# Side-chain substitutions in a minibinder against a DUF447 family protein

This site on an archaeal DUF447 family protein mixes hydrophobic side chains with charges of both signs. A binder must cover the nonpolar surface while offering partners to the polar groups it shields from water. All structures and binding outcomes here are computed predictions, not measurements.

Target sequence: MIDIEEYGIHEGISEIILTTISPGGVPNAAPMGLHRKDGRLFARIYNSKTLDNILSKPIAAANIVDDPVLFVQSALSDIESERFELVDSFPLLKDTLGWIIFDCTCKKGENISVVELSPVKGKITARKLQPINRGFNAVIEAAIHATRYVVLKEQKYFDCIEYYNSIVKKCGGEREKNAMRLLYEFIGIQK

Starting 64-residue binder: MQILNEEERKVWERGTKFLKEQKGPEKADRIIEEFEKTGKQLKLLKELLDEMFEKDDVYWIPKD

In silico complex, binder last:
């Protein structure tokens, strides 16, 4: 029996990295908003490799991480096979704070499918007392806007990325600054 | 049909790929053909996808 409160998953939306697996056994990782509302746990997912994997094998895992570089990498590039480890033949990311494996039930939509998530197994690997870091939060915001910028190349998304970069410069540490450097590389902007 | 430079062509290719992934090839092709007839296809594609991003209430746009 999994108590998701112990994983820090409260009412609202938690940003996690979701791992899935293809029919051919190829792992995939992508950042995801994990919704908790009124006893439900679900994700809203565009048509994507993540959704294709869930439709073919209805298992997914939330990986709870505090690594801003890994969020940027999972959002904007492929994750190298060496970054995954298998638990019960299912891929998880290495060096997480914890993870939860779910059984999935998908209600298919045109663009957006709702995937209900039922916890089946989990592990907490670290419990850290961590104050809020505005730099980390700003990397998450910048990466979200970067996923739009790479599709449309619109100035408004770039301006948002620049705004959040200014917060990283003020409040971020080395990891957050490295994440932003990598983000700019992935979107094709030389800094 | 609008003439696209190299950067605009890359945006067009990525944006139409995303549209095909979401709407399926038949519906997406009809939309693309309609936009190409206007001579403003890139602007119309951006407006369509911006509206989708706002309405779909999904924060992360998938890379693939």
């Amino acid at each position: 029996m999994i108590d998701i409160e112990e994983y820090g998953i409260h009412e609202g939306i938690s940003e996690i990295i979701l791992t899935t697996i293809s029919p051919g056994g190829v792992p995939n990782a992508a950042p995801m908003g994990l919704h908790r509302k009124d006893g439900r746990l679900f994700a809203r997912i565009y048509n994507s490799k993540t959704l294709d994997n869930i439709l073919s094998k209805p298992i997914a895992a939330a990986n709870i991480v505090d690594d801003p570089v890994l969020f940027v990498q999972s959002a904007l590039s492929d994750i190298e096979s060496e970054r995954f480890e298998l638990v019960d033949s299912f891929p998880l990311l290495k060096d997480t704070l914890g993870w939860i494996i779910f059984d999935c039930t998908c209600k298919k939509g045109e663009n957006i499918s709702v995937v209900e998530l039922s916890p089946v197994k989990g592990k907490i690997t670290a419990r850290k007392l961590q104050p809020i870091n505005r730099g980390f939060n700003a990397v998450i915001e910048a990466a979200i806007h970067a996923t739009r910028y790479v599709v449309l190349k619109e100035q408004k998304y770039f301006d948002c990325i620049e705004y959040y970069n200014s917060i990283v410069k003020k409040c971020g540490g080395e990891r957050e600054k490295n994440a932003m450097r990598l983000l700019y590389e992935f979107i094709g902007i030389q800094k | 049909m609008q003439i696209l430079n190299e950067e605009e062509r890359k945006v067009w290719e990525r944006g139409t790929k995303f549209l095909k992934e979401q709407k399926g090839p038949e519906k997406a092709d009809r939309i693309i053909e309609e936009f190409e007839k206007t001579g403003k296809q890139l602007k119309l594609l951006k407006e369509l996808l911006d509206e989708m991003f706002e309405k779909d209430d999904v924060y992360w746009i998938p890379k693939d």

Each mutant is compared with the parent sequence, meaning the best design up to that point.

## Glutamine 22 to glutamate

Changing glutamine 22 to glutamate in binder helix 1 greatly reduces predicted binding. The residue still touches target Tyr46 and Asn47, but loses Asn111 and the hydrogen bond from its own backbone to Asn47. A charge may be poorly tolerated among these neutral groups.

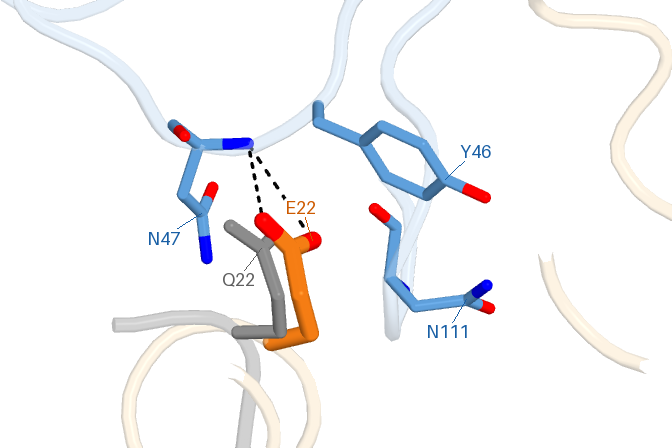
Glutamine 22 (gray) to glutamate (orange), with target Tyr46, Asn47 and Asn111 in blue. In every panel, a dashed line is a polar contact in that particular model; the discussion ignores those that don't recur across predictions.

## Proline 62 to leucine

Proline 62 to leucine, in the binder's C-terminal loop, ranks worse. Proline rests against target Tyr46 and Ser48, whereas leucine meets Ser48 and Thr50. Losing the aromatic contact and proline's rigidity may loosen the loop.

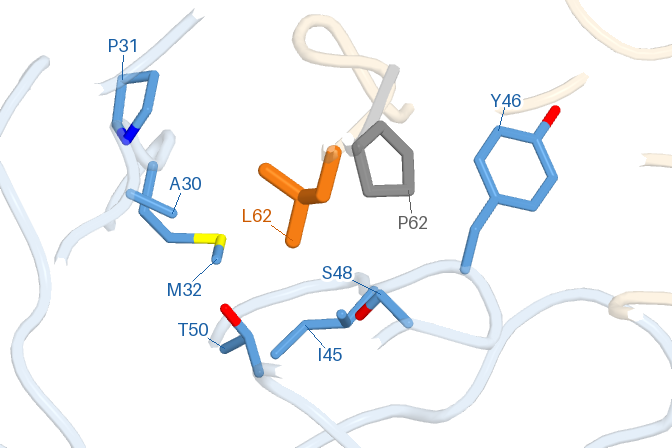
Proline 62 to leucine, with target Tyr46, Ser48 and Thr50.

## Aspartate 50 to glutamate

In helix 3, aspartate 50 to glutamate is predicted to strengthen binding, and the mutant becomes the parent sequence. The longer side chain keeps the salt bridge to target Lys156 and gives up a hydrogen bond to Tyr157. It also packs against target Leu152 and Lys156, which plausibly accounts for the gain.

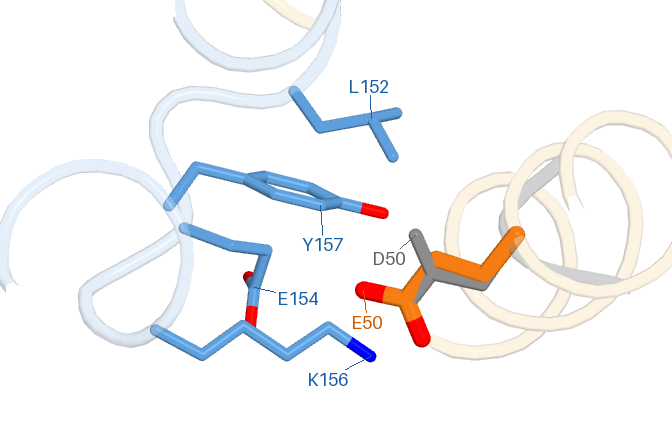
Aspartate 50 to glutamate, with target Leu152, Glu154, Lys156 and Tyr157.

## Phenylalanine 53 to methionine

Phenylalanine 53 to methionine, in helix 3, ranks better and is carried forward. The ring lies against target Arg148 and Leu152, while methionine touches Val151 and Leu152. Its flexible chain may fit this aliphatic patch more easily.

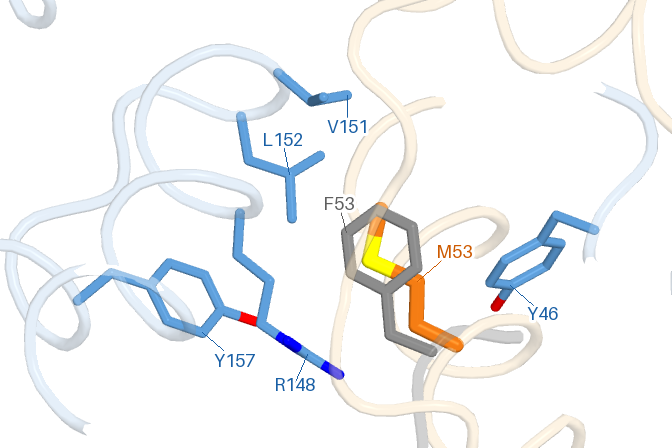
Phenylalanine 53 to methionine, with target Arg148, Val151 and Leu152.

## Methionine 53 to tryptophan

Predicted binding is essentially unchanged by methionine 53 to tryptophan, so methionine stays. The indole keeps target Val151 and Leu152 and adds Tyr46, Arg148 and Tyr157. Lost packing against target Asn111 elsewhere may offset the wider coverage.

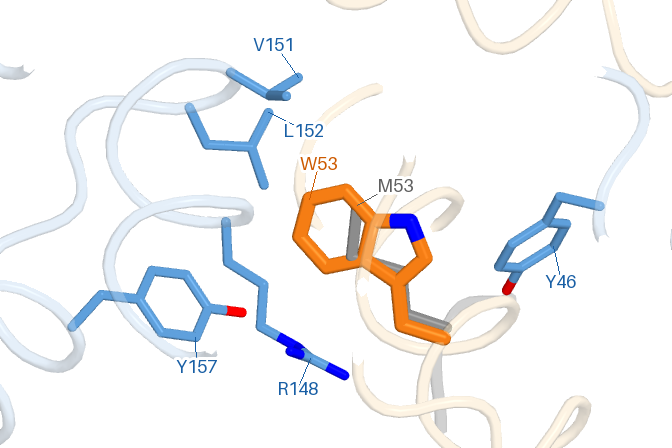
Methionine 53 to tryptophan, with target Tyr46, Arg148, Val151, Leu152 and Tyr157.

## Aspartate 57 to glutamate

The loop substitution aspartate 57 to glutamate is predicted to weaken binding. Aspartate's backbone hydrogen-bonds to target Arg44, which glutamate only grazes. The shorter side chain may better suit the backbone shape leaving helix 3.

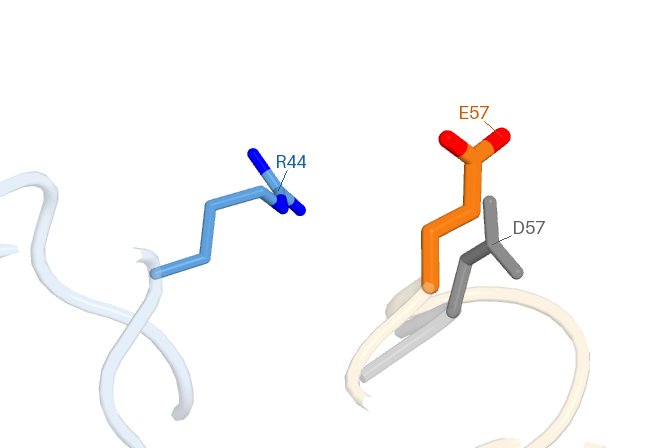
Aspartate 57 to glutamate, with target Arg44.

## Proline 62 to glutamate

Proline 62 to glutamate ranks far worse than the parent sequence. Glutamate forms hydrogen bonds with target Asn28, Ser48 and Thr50 but, like leucine, leaves Tyr46. The new bonds probably cannot repay the cost of freeing the loop and partly burying a charge.

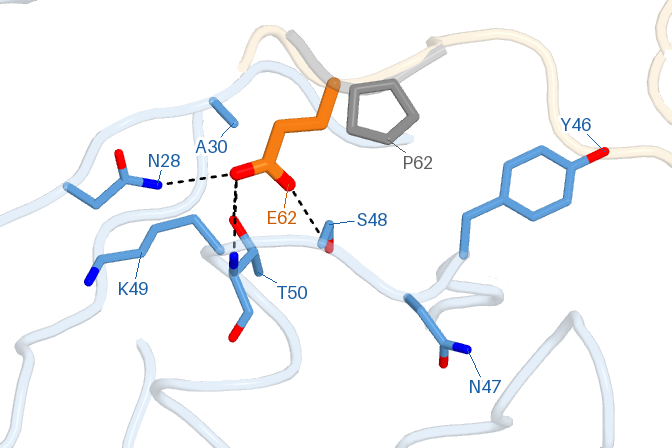
Proline 62 to glutamate, with target Asn28, Tyr46, Ser48 and Thr50.

## Aspartate 64 to serine

At the binder's C-terminus, aspartate 64 to serine ranks about the same and is not kept. A backbone hydrogen bond with target Lys49 disappears, but so does a close approach to the like-charged Asp78. The two effects may cancel.

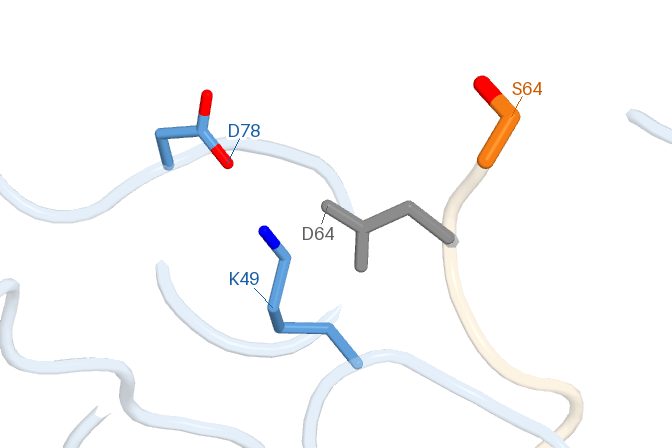
Aspartate 64 to serine, with target Lys49 and Asp78.

## Aspartate 56 to proline

Changing aspartate 56 to proline, at the end of helix 3, reduces predicted binding. Aspartate hydrogen-bonds to target Tyr46 and Asn111 and, through its backbone, to Arg44. Proline makes no lasting contact and, lacking an amide hydrogen, may also distort the helix.

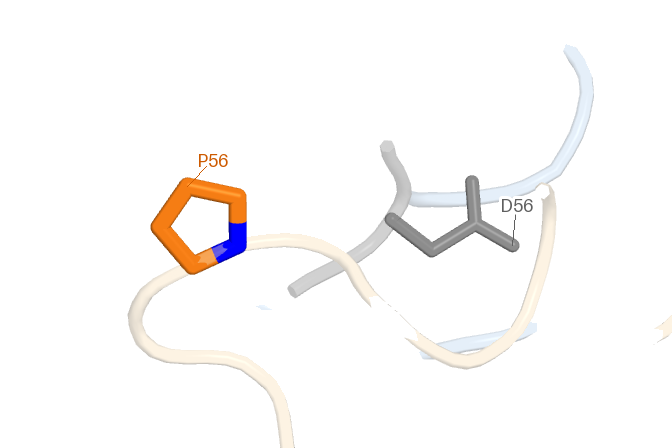
Aspartate 56 to proline, with the old binder overlaid on the new pose and no target residue near enough to draw.

## Glutamate 21 to lysine

Glutamate 21 to lysine, in helix 1, leaves predicted binding about level and is not adopted. The backbone hydrogen bond to target Asn47 persists, and lysine adds packing against Asn47 and Ser48 and a salt bridge to target Asp52. Ordering a flexible side chain may cost what these contacts gain.

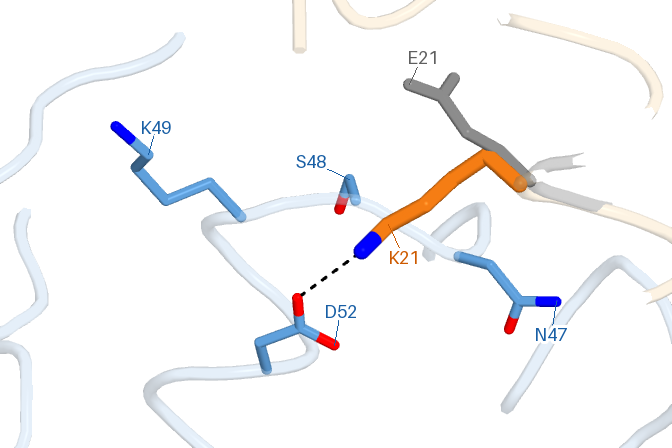
Glutamate 21 to lysine, with target Asn47, Ser48 and Asp52.

## Arginine 14 to glutamate

Predicted binding falls sharply with arginine 14 to glutamate in helix 1. Arginine lies against target Val151, whereas the shorter glutamate only brushes Val150 and Val151. Reach may matter here, although this mutant cannot separate length from charge.

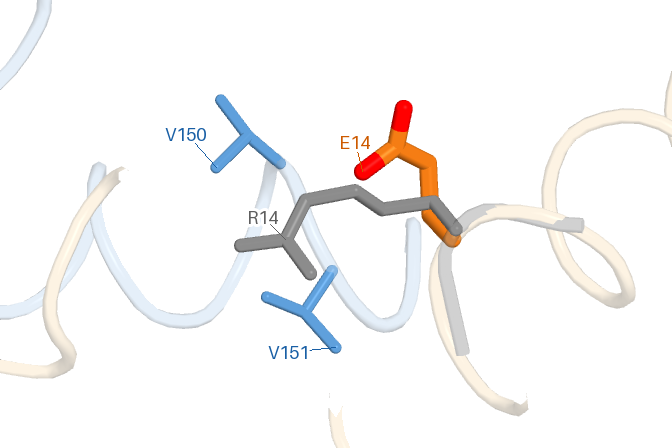
Arginine 14 to glutamate, with target Val150 and Val151.

## Glutamate 21 to threonine

The glutamate 21 to threonine mutant ranks far worse. Local contacts do not explain this, since the backbone bond to target Asn47 survives. Beta-branched threonine suits helices less well than glutamate or lysine and may disturb helix 1, where binder Arg14 loses its packing against target Val151.

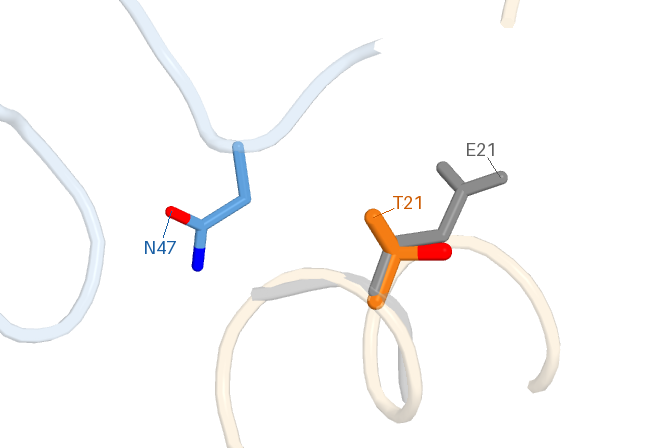
Glutamate 21 to threonine, with target Asn47.

## Lysine 27 to glutamate

In helix 2, lysine 27 to glutamate is predicted to weaken binding. The salt bridge to target Glu110 is lost with nothing in its place, and binder Lys23 loses contacts with target Glu110 and Asn111. Repulsion between the carboxylates is a likely cause.

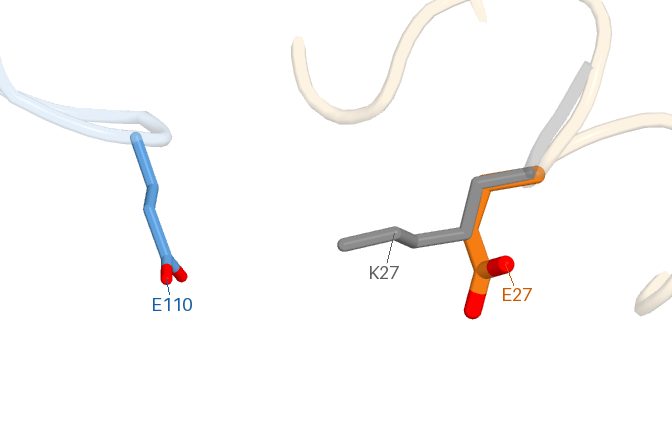
Lysine 27 to glutamate, with target Glu110.

## Glutamine 22 to tyrosine

Glutamine 22 to tyrosine brings a large drop in predicted binding. The ring touches target Tyr46 and Asn111 but loses glutamine's packing against Asn47 and its hydrogen bond to that residue's backbone. Together with the glutamate mutant, this suggests a preference for a slim, neutral amide.

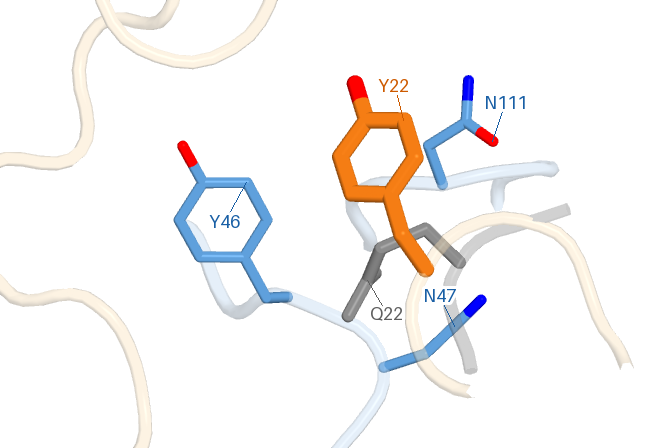
Glutamine 22 to tyrosine, with target Tyr46, Asn47 and Asn111.

## Tyrosine 59 to phenylalanine

Tyrosine 59 to phenylalanine, in the C-terminal loop, ranks on a par with the parent sequence, which is retained. Both residues touch target Ile144 and hydrogen-bond to Arg148 through the backbone, so the hydroxyl appears dispensable.

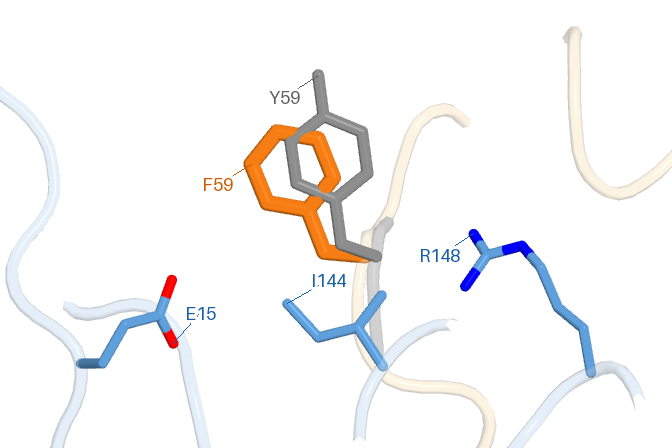
Tyrosine 59 to phenylalanine, with target Glu15, Ile144 and Arg148.

## Glutamate 50 to tyrosine

Changing glutamate 50 to tyrosine is predicted to weaken binding greatly. Tyrosine hydrogen-bonds to target Lys156 and leans on Tyr157, but forfeits the Lys156 salt bridge and the Leu152 contact. Of the residues tried here, only glutamate supplies both, which may explain its advantage.

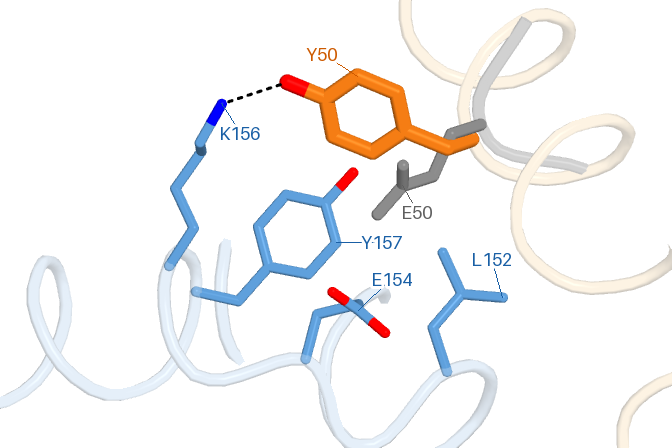
Glutamate 50 to tyrosine, with target Leu152, Lys156 and Tyr157.

## Tryptophan 60 to tyrosine

The loop mutant tryptophan 60 to tyrosine ranks worse. Tryptophan hydrogen-bonds to target Glu15 and sits among Pro31, Met32, Phe71, Ala75, Ile140, Ala143 and Ile144. Tyrosine loses that bond along with Met32, Phe71 and Ile140, and probably underfills this hydrophobic pocket.

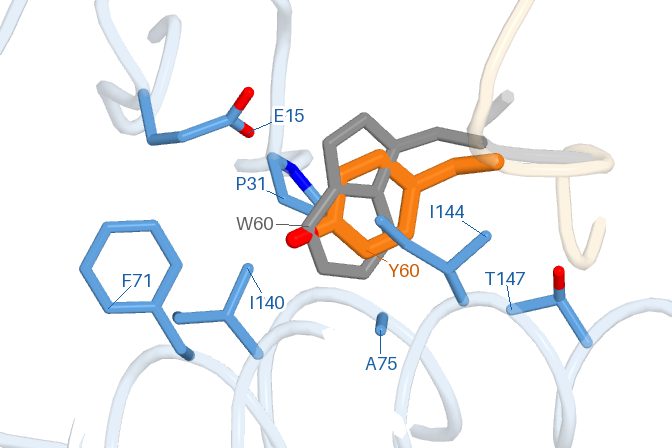
Tryptophan 60 to tyrosine, with target Glu15, Pro31, Phe71 and Ile140.

## Lysine 46 to threonine

Predicted binding is reduced by lysine 46 to threonine in helix 3. Lysine touches target Leu152, hydrogen-bonds to its backbone and forms a salt bridge with Glu154. Threonine merely touches Glu154, presumably lacking the length and charge for the rest.

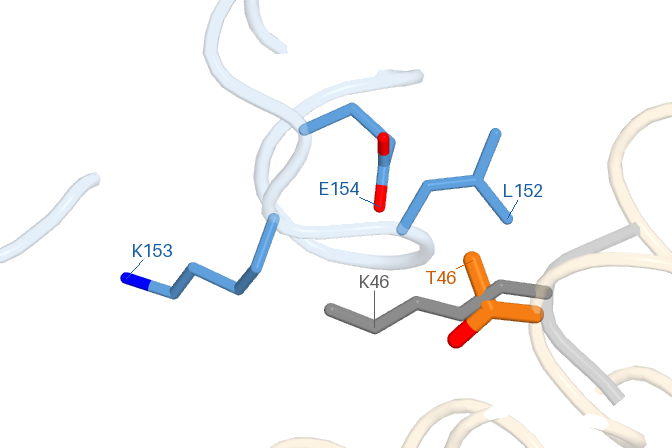
Lysine 46 to threonine, with target Leu152, Lys153 and Glu154.

## The resulting design

The best design carries aspartate 50 to glutamate and phenylalanine 53 to methionine. It ranks far better than the starting binder, and its interface is predicted with confidence.

Final sequence: MQILNEEERKVWERGTKFLKEQKGPEKADRIIEEFEKTGKQLKLLKELLEEMMEKDDVYWIPKD

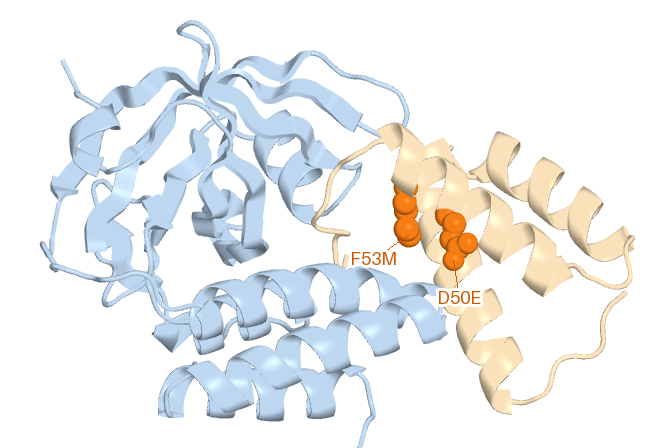
The final complex, with the target in pale blue, the binder in pale orange and the substituted side chains at 50 and 53 as orange spheres.

## What this target wants from a binder

The predictions favor a binder loop with Trp60 in the hydrophobic pocket and Pro62 against target Tyr46, preceded by aspartates at 56 and 57. On helix 3, they favor Glu50 for its charge and reach, and methionine or tryptophan at 53 against target Val151 and Leu152. Elsewhere, they favor the neutral amide of binder Gln22 beside target Asn47, a long Arg14 reaching target Val151, and binder Lys27 and Lys46 opposite target Glu110 and Glu154, respectively.

The binder tolerates lysine at 21, phenylalanine at 59 and serine at 64 with little predicted change. The predictions argue most strongly against glutamate at 14, 22 or 62, tyrosine at 22 or 50, and threonine at 21. They also disfavor proline at 56, glutamate at 57, a smaller ring at 60, leucine at 62 and giving up the salt bridges at 27 or 46.